The target is the FAD assembly factor SdhE from an unclassified Sandarakinorhabdus.

Target sequence: MSHDHRLRRLNFRAWHRGTKEADLLIGGFATRYAAGWNDAELRWFEAILDEQDVDVMGWAFGTIAVPPAFQGPLMDDLKKLDYVAVAMR

Starting nanobody, numbered sequentially along the chain: EVQLVESGGGLVQPGGSLRLSCAASGGTSSTFLMGWFRQAPGKEREFVAAIFLSAGRAAYADSVKGRFTISADNSKNTAYLQMNSLKPEDTAVYYCAKAGLSYGTDWGQGTLVTVSS

Here is the predicted structure of the unmutated complex.
């Protein structure tokens, strides 16, 4: 039973990226979606958290091509940017 | 410290258009994210649109995609919401919002948009 531990840790990592813009985007995404993720989706996001923020932001904004390994429905959600509403609450 | 002033609300017929403006003043440094929320009577405040000022990238609620366009003029610290093809369900008080350095959100006083025949 480490699901809640895993979620707490990934939320901490998502909100502590080192710039406010990255915190709002990556942290907001985790806050909006992470509670509903299965193990494969959690692994996807944990891999995103290991990437450089400049790359993750570029993928989300559409200014950098998304590597095939990260393509898929969660990347489509990341590109929507509407989850920033959570950070603006 | 920071003041957000909305303008451009009013009464409009279905199918009409309005352009809302939100000017930020009293100003601290760089704004990263500005947006619009709306609240209809008896409902919770809901997200409408936001724009990341660094990249000029916008996000929209599904209910307004294709009809509303958010933009910004960084030199004026102003965000705009162009609302086209308005429907009665768009009737609400529209609030400008600005996310700042402290994770707090600054809110404007709101501007009323009424879409009715």
């Amino acid at each position: 039973m480490s699901h809640d531990h895993r979620l707490r840790r990934l939320n901490f990592r998502a909100w502590h990226r080192g710039t406010k813009e990255a915190d709002l985007l990556i942290g907001g995404f985790a806050t909006r979606y992470a509670a509903g993720w299965n193990d494969a989706e959690l692994r996807w996001f944990e891999a995103i958290l290991d990437e450089q923020d400049v790359d993750v932001m570029g993928w989300a904004f559409g200014t950098i091509a998304v590597p095939p390994a990260f393509q898929g429905p969660l990347m489509d959600d990341l590109k929507k940017l509407d989850y920033v509403a959570v950070a603006m609450r | 410290e920071v003041q957000l002033v909305e303008s451009g609300g009013g009464l409009v017929q279905p199918g009409g258009s309005l352009r809302l403006s939100c000017a930020a003043s009293g100003g601290t440094s760089s704004t990263f994210l500005m947006g619009w929320f709306r609240q209809a009577p008896g409902k919770e405040r809901e997200f409408v649109a936001a724009i990341f000022l660094s990249a000029g990238r916008a996000a929209y609620a599904d209910s307004v995609k294709g009809r509303f366009t958010i933009s910004a003029d960084n030199s004026k610290n102003t965000a705009y919401l162009q609302m086209n093809s308005l429907k009665p369900e768009d009737t609400a008080v529209y609030y400008c919002a600005k996310a700042g350095l402290s994770y707090g959100t600054d809110w404007g006083q709101g501007t009323l948009v009424t879409v009715s025949s």

Every structure and effect on binding described here comes from computation, not from an experiment.

Q: The starting nanobody is the first reference. Its A97, in CDR3, only grazes target M88. What does A97->M do?

A: It is predicted to weaken binding greatly. The complex cannot be modelled reliably, so the contacts offer no explanation, though there may be too little room for methionine.

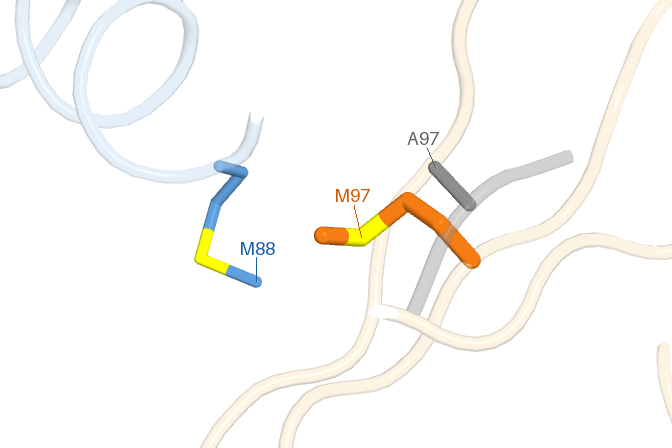
A97->M beside target M88, with the old side chain gray, the new one orange and the target blue. Here and below, any dashes link polar atoms that lie close in one sampled model; only those that persist from model to model count as bonds in the text.

Q: In CDR2, R57 hydrogen-bonds to the backbone of target F61 and rests against target F61 and L81. How does R57->D fare?

A: It ranks far lower, with no dependable binding geometry. Aspartate reverses the charge and probably lacks the reach to replace arginine's contacts.

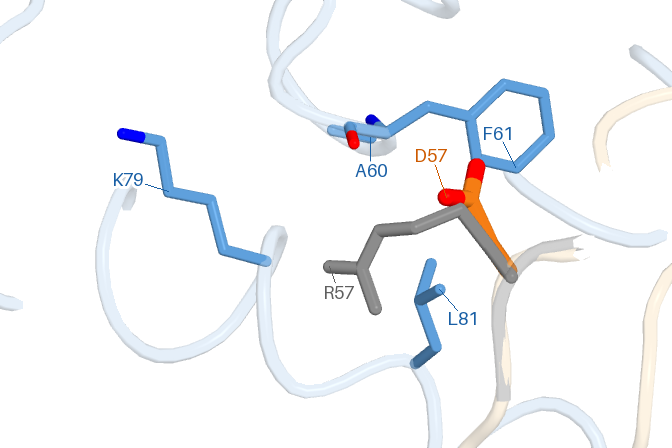
R57->D laid onto the reference pose, near target F61, K79 and L81.

Q: F52, also in CDR2, sits among target E21, L25, F61 and V84. What follows from F52->M?

A: The variant is expected to be a much weaker binder. Its placement is uncertain, but a flexible chain may fill this largely hydrophobic patch less well than a flat ring.

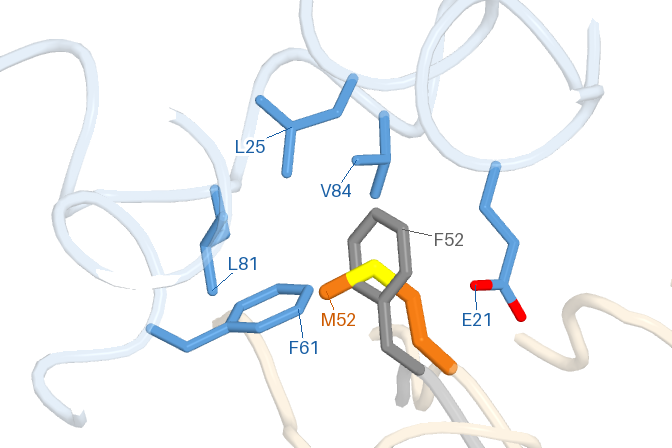
F52->M among target E21, L25, F61 and V84.

Q: What about F52->L, at the same patch?

A: The predicted effect is strongly negative, again without a reliable pose. Since leucine and methionine are both nonpolar, the size and shape of phenylalanine seem to matter too.

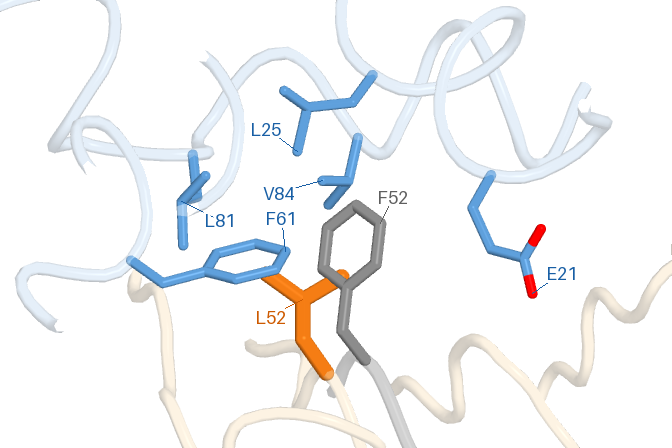
F52->L with target E21, L25, F61 and V84.

Q: F32, in CDR1, lies against target K20 and E21. What does F32->Y change?

A: Predicted binding is about the same, and the reference stays. Tyrosine keeps the contact with target K20 but not E21, and its hydroxyl brings no apparent benefit.

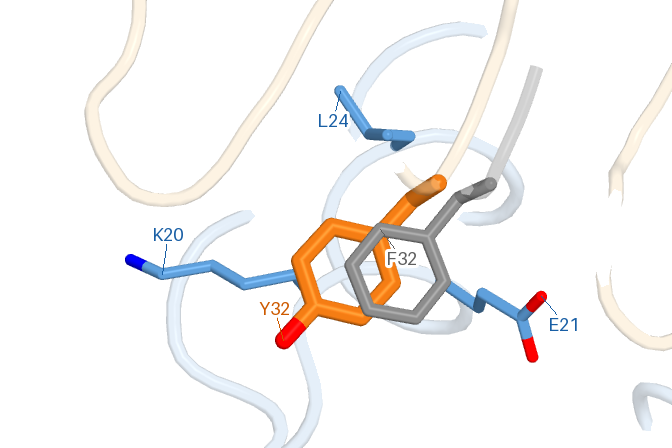
F32->Y near target K20, E21 and L24.

Q: Back at binder R57, which touches target F61 and L81, how does R57->Y compare?

A: It is predicted to bind much more weakly and cannot be placed with confidence. Neither an acid nor an aromatic ring substitutes here, suggesting a need for arginine's flexible reach or its charged, hydrogen-donating tip.

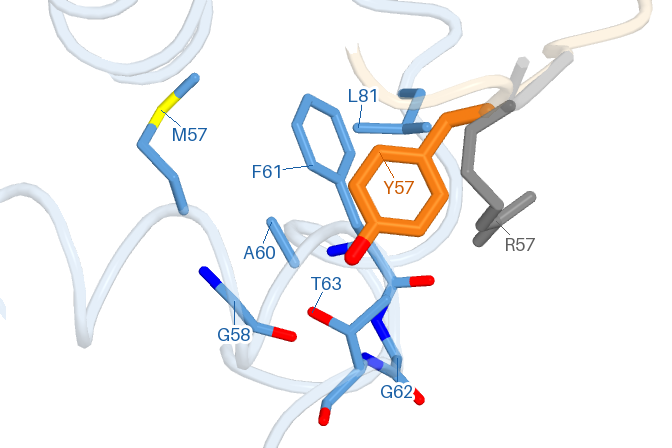
R57->Y laid onto the reference pose, near target M57, F61 and L81.

Q: L33, in CDR1, contacts target V84 and M88. What is the effect of L33->M?

A: The design ranks lower. Methionine keeps both partners and also reaches target L24, so the contacts do not explain the drop. Holding a more flexible side chain still may carry a cost.

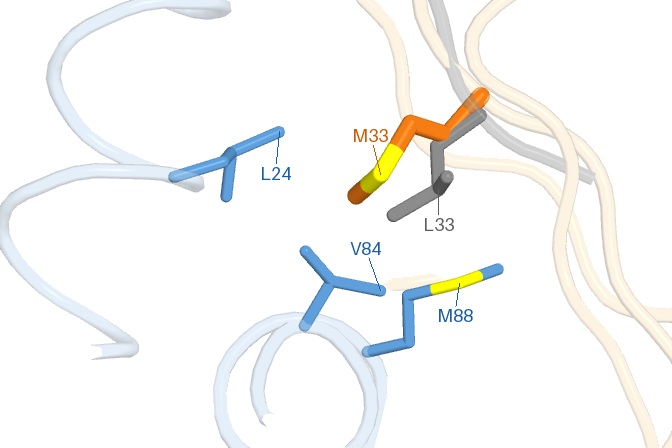
L33->M with target L24, V84 and M88.

Q: A59, in CDR2, touches target L81. What happens with A59->I?

A: The ranking is essentially unchanged, and the mutation is not kept. Isoleucine still meets target L81, while binder F37, F47 and F52 lose contact with target A85, D82 and L25, respectively. The extra bulk may shift the fit without improving it.

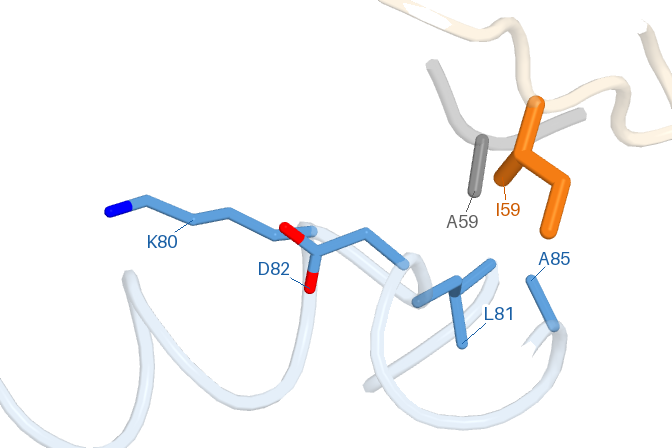
A59->I near target K80, L81, D82 and A85.

Q: Binder F52 spans target E21, L25, F61 and V84. How does F52->H turn out?

A: This step is predicted to weaken binding sharply. Histidine hydrogen-bonds to target E21 and still touches F61, but loses L25 and V84, and binder S54 loses its own bond to target E21. Together, the substitutions here suggest that the patch needs a ring that is both large and nonpolar.

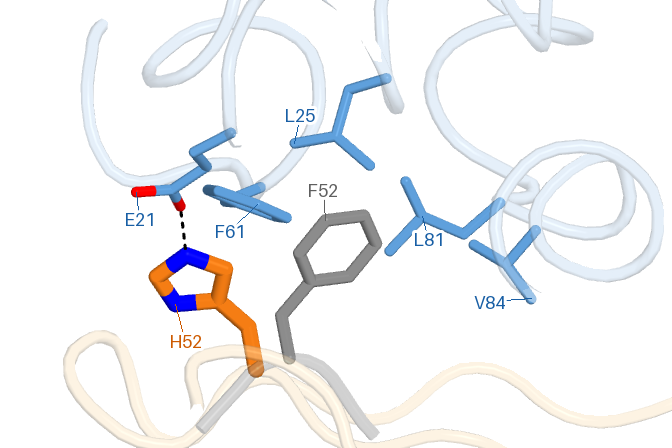
F52->H among target E21, L25, F61 and V84.

Q: A99, in CDR3, makes only glancing contact with target L24 and M88. What does A99->V do?

A: It is predicted to strengthen binding, and this design becomes the reference. Valine settles against both target residues, probably because its added methyl groups fill a hydrophobic gap that alanine leaves open.

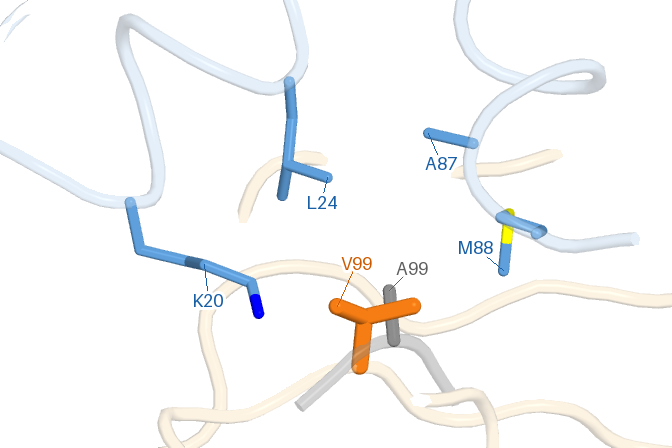
A99->V with target K20, L24, A87 and M88.

Q: T105, in CDR3, leans on target M88 and hydrogen-bonds to its backbone. What comes of T105->N?

A: The variant ranks far lower. Asparagine loses both interactions and merely brushes target R89, although binder F32 gains contact with target E21 and L24. Being polar is apparently not enough without threonine's geometry.

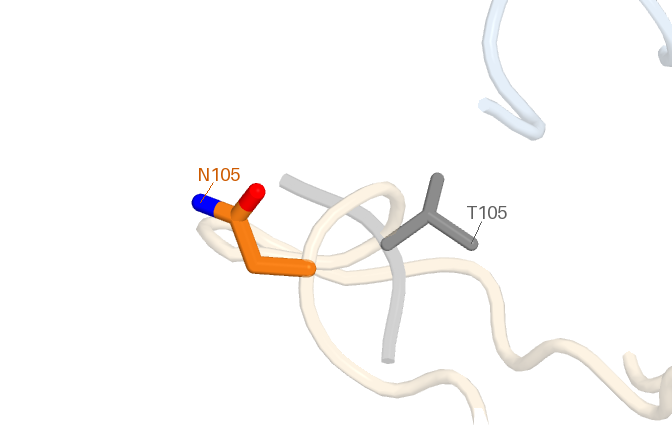
T105->N, with the old binder laid onto the new pose.

Q: And T105->I, at the same spot beside target M88?

A: It is expected to be a much weaker binder. Isoleucine still touches target M88, but its side chain cannot form the hydrogen bond. Binder V99 and A59 lose target L24 and D82, respectively, while binder F32 gains target E21 and L24. Both replacements give up the bond to the target backbone, which points to threonine's hydroxyl as an anchor.

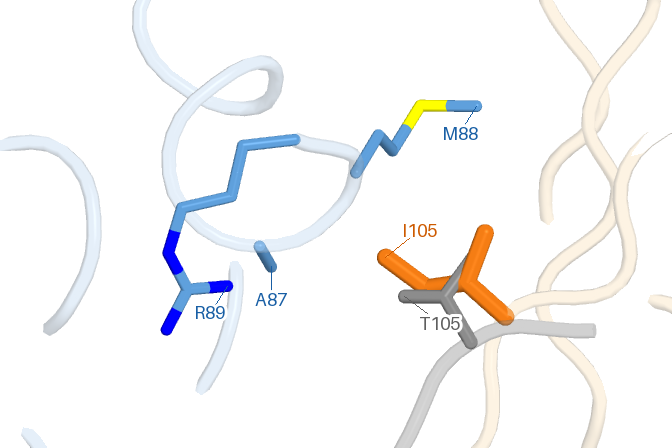
T105->I near target A87, M88 and R89.

Q: S54, in CDR2, hydrogen-bonds to target E21. How does S54->R fare?

A: The predicted effect is positive, and the mutation joins V99 in the reference. Arginine forms a salt bridge with target E21, which also gains contact with binder F32 and loses it with binder F52. Pairing opposite charges plausibly offers more than serine's neutral hydrogen bond.

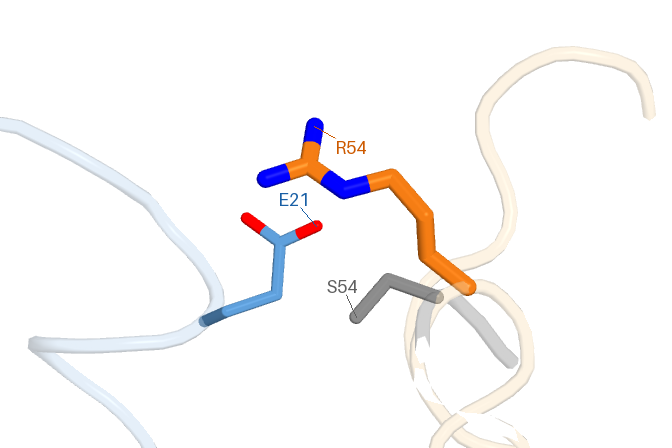
S54->R beside target E21.

Q: A55, in CDR2, rests on target F61. What is the result of A55->G?

A: The design is predicted to bind far more weakly. Glycine keeps no consistent contact with the target. Removing the methyl group probably costs hydrophobic contact with the ring and may also loosen the loop.

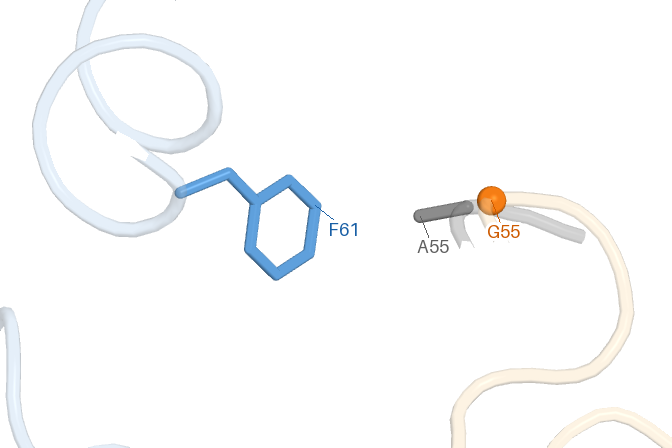
A55->G beside target F61.

Q: In the reference, binder F32 contacts target K20 and E21. What does F32->W bring?

A: It ranks lower. Tryptophan keeps both partners and binder F52 regains target E21, but the salt bridge from binder R54 disappears. Since tyrosine is tolerated in the starting design, the larger double ring may be crowding this newer charge pair.

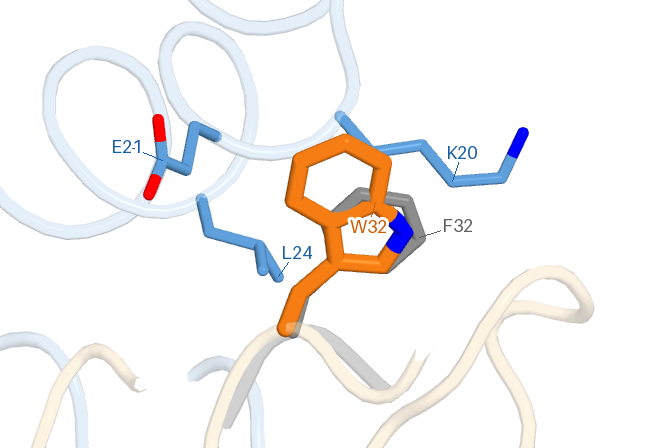
F32->W near target K20, E21 and L24.

Q: G100, in CDR3, hydrogen-bonds through its backbone to target K20. What follows from G100->P?

A: The predicted effect is strongly negative. The bond is gone, and proline hardly reaches target K20. Among other shifts, binder T105 stops packing against target M88, and binder F52 trades target L25 for L81. Proline's rigid ring may force a different loop shape.

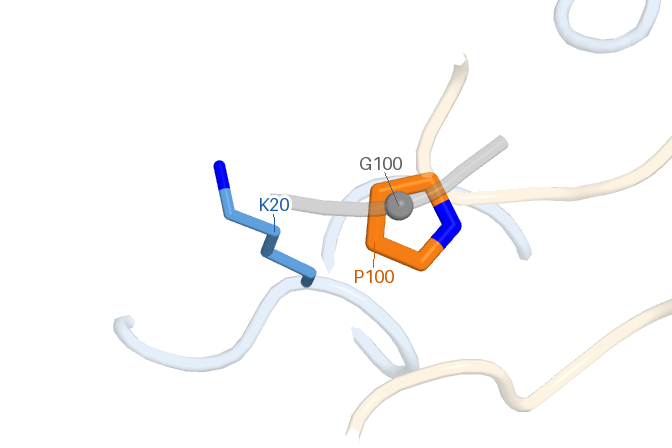
G100->P beside target K20.

Q: How does G100->K compare, replacing the same glycine bonded to target K20?

A: It also ranks far lower and loses the backbone bond. Binder L101 and F32 gain target K20 and L24, respectively, while binder F52 loses target L25. Repulsion between lysines could contribute, but the similar result with uncharged proline suggests that the loop depends on glycine's small size or backbone freedom.

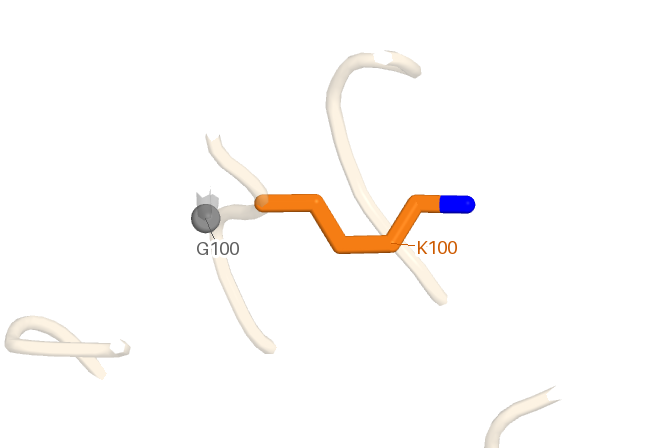
A close-up of G100->K in the binder.

Q: Binder A55 meets target F61 through its methyl group. What does A55->F do?

A: The variant is predicted to bind more tightly and becomes the reference. Phenylalanine keeps target F61 and extends to target E21 and M57, while binder F52 regains target E21. The trend from glycine through alanine to phenylalanine suggests that this site rewards more nonpolar surface.

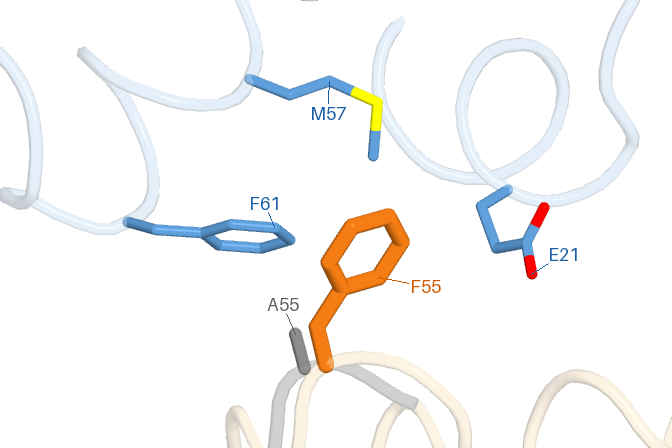
A55->F with target E21, M57 and F61.

Q: Which design ranks highest overall?

A: The nanobody carrying S54->R/A55->F/A99->V, which is expected to be a much stronger binder than the starting design.

Its sequence: EVQLVESGGGLVQPGGSLRLSCAASGGTSSTFLMGWFRQAPGKEREFVAAIFLRFGRAAYADSVKGRFTISADNSKNTAYLQMNSLKPEDTAVYYCAKVGLSYGTDWGQGTLVTVSS

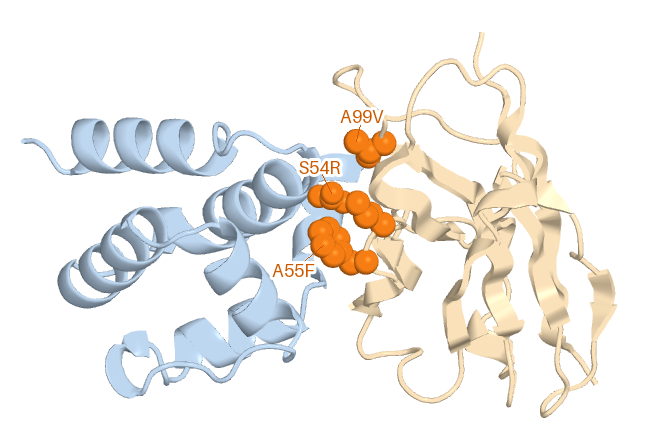
The whole final complex, with the target pale blue, the binder pale orange and the side chains of S54->R/A55->F/A99->V as orange spheres.

Q: What does this target want from a binder?

A: The predictions favor close hydrophobic cover of a mostly helical site. In CDR2, that means aromatic rings at F52 and F55 around target F61. Binder L33 and V99 supply aliphatic contact with target L24 and M88, and binder F32 lies over target K20 and E21. Framework F37 and F47 meet the target around A85, though no step tests them.

The favored polar anchors are binder R54, paired with target E21, the backbone of binder G100, bonded to target K20, and binder T105, bonded to the target backbone (at A87 in the final model). Binder R57 is also worth keeping, although in that model it only rests against target F61.

The predictions disfavor smaller or more polar side chains at binder position 52, glycine at 55, tryptophan at 32, methionine at 33 or 97, and every tested replacement of binder R57, G100 or T105. Added bulk appears to help where it fills a gap or reaches an opposite charge while leaving these anchors in place.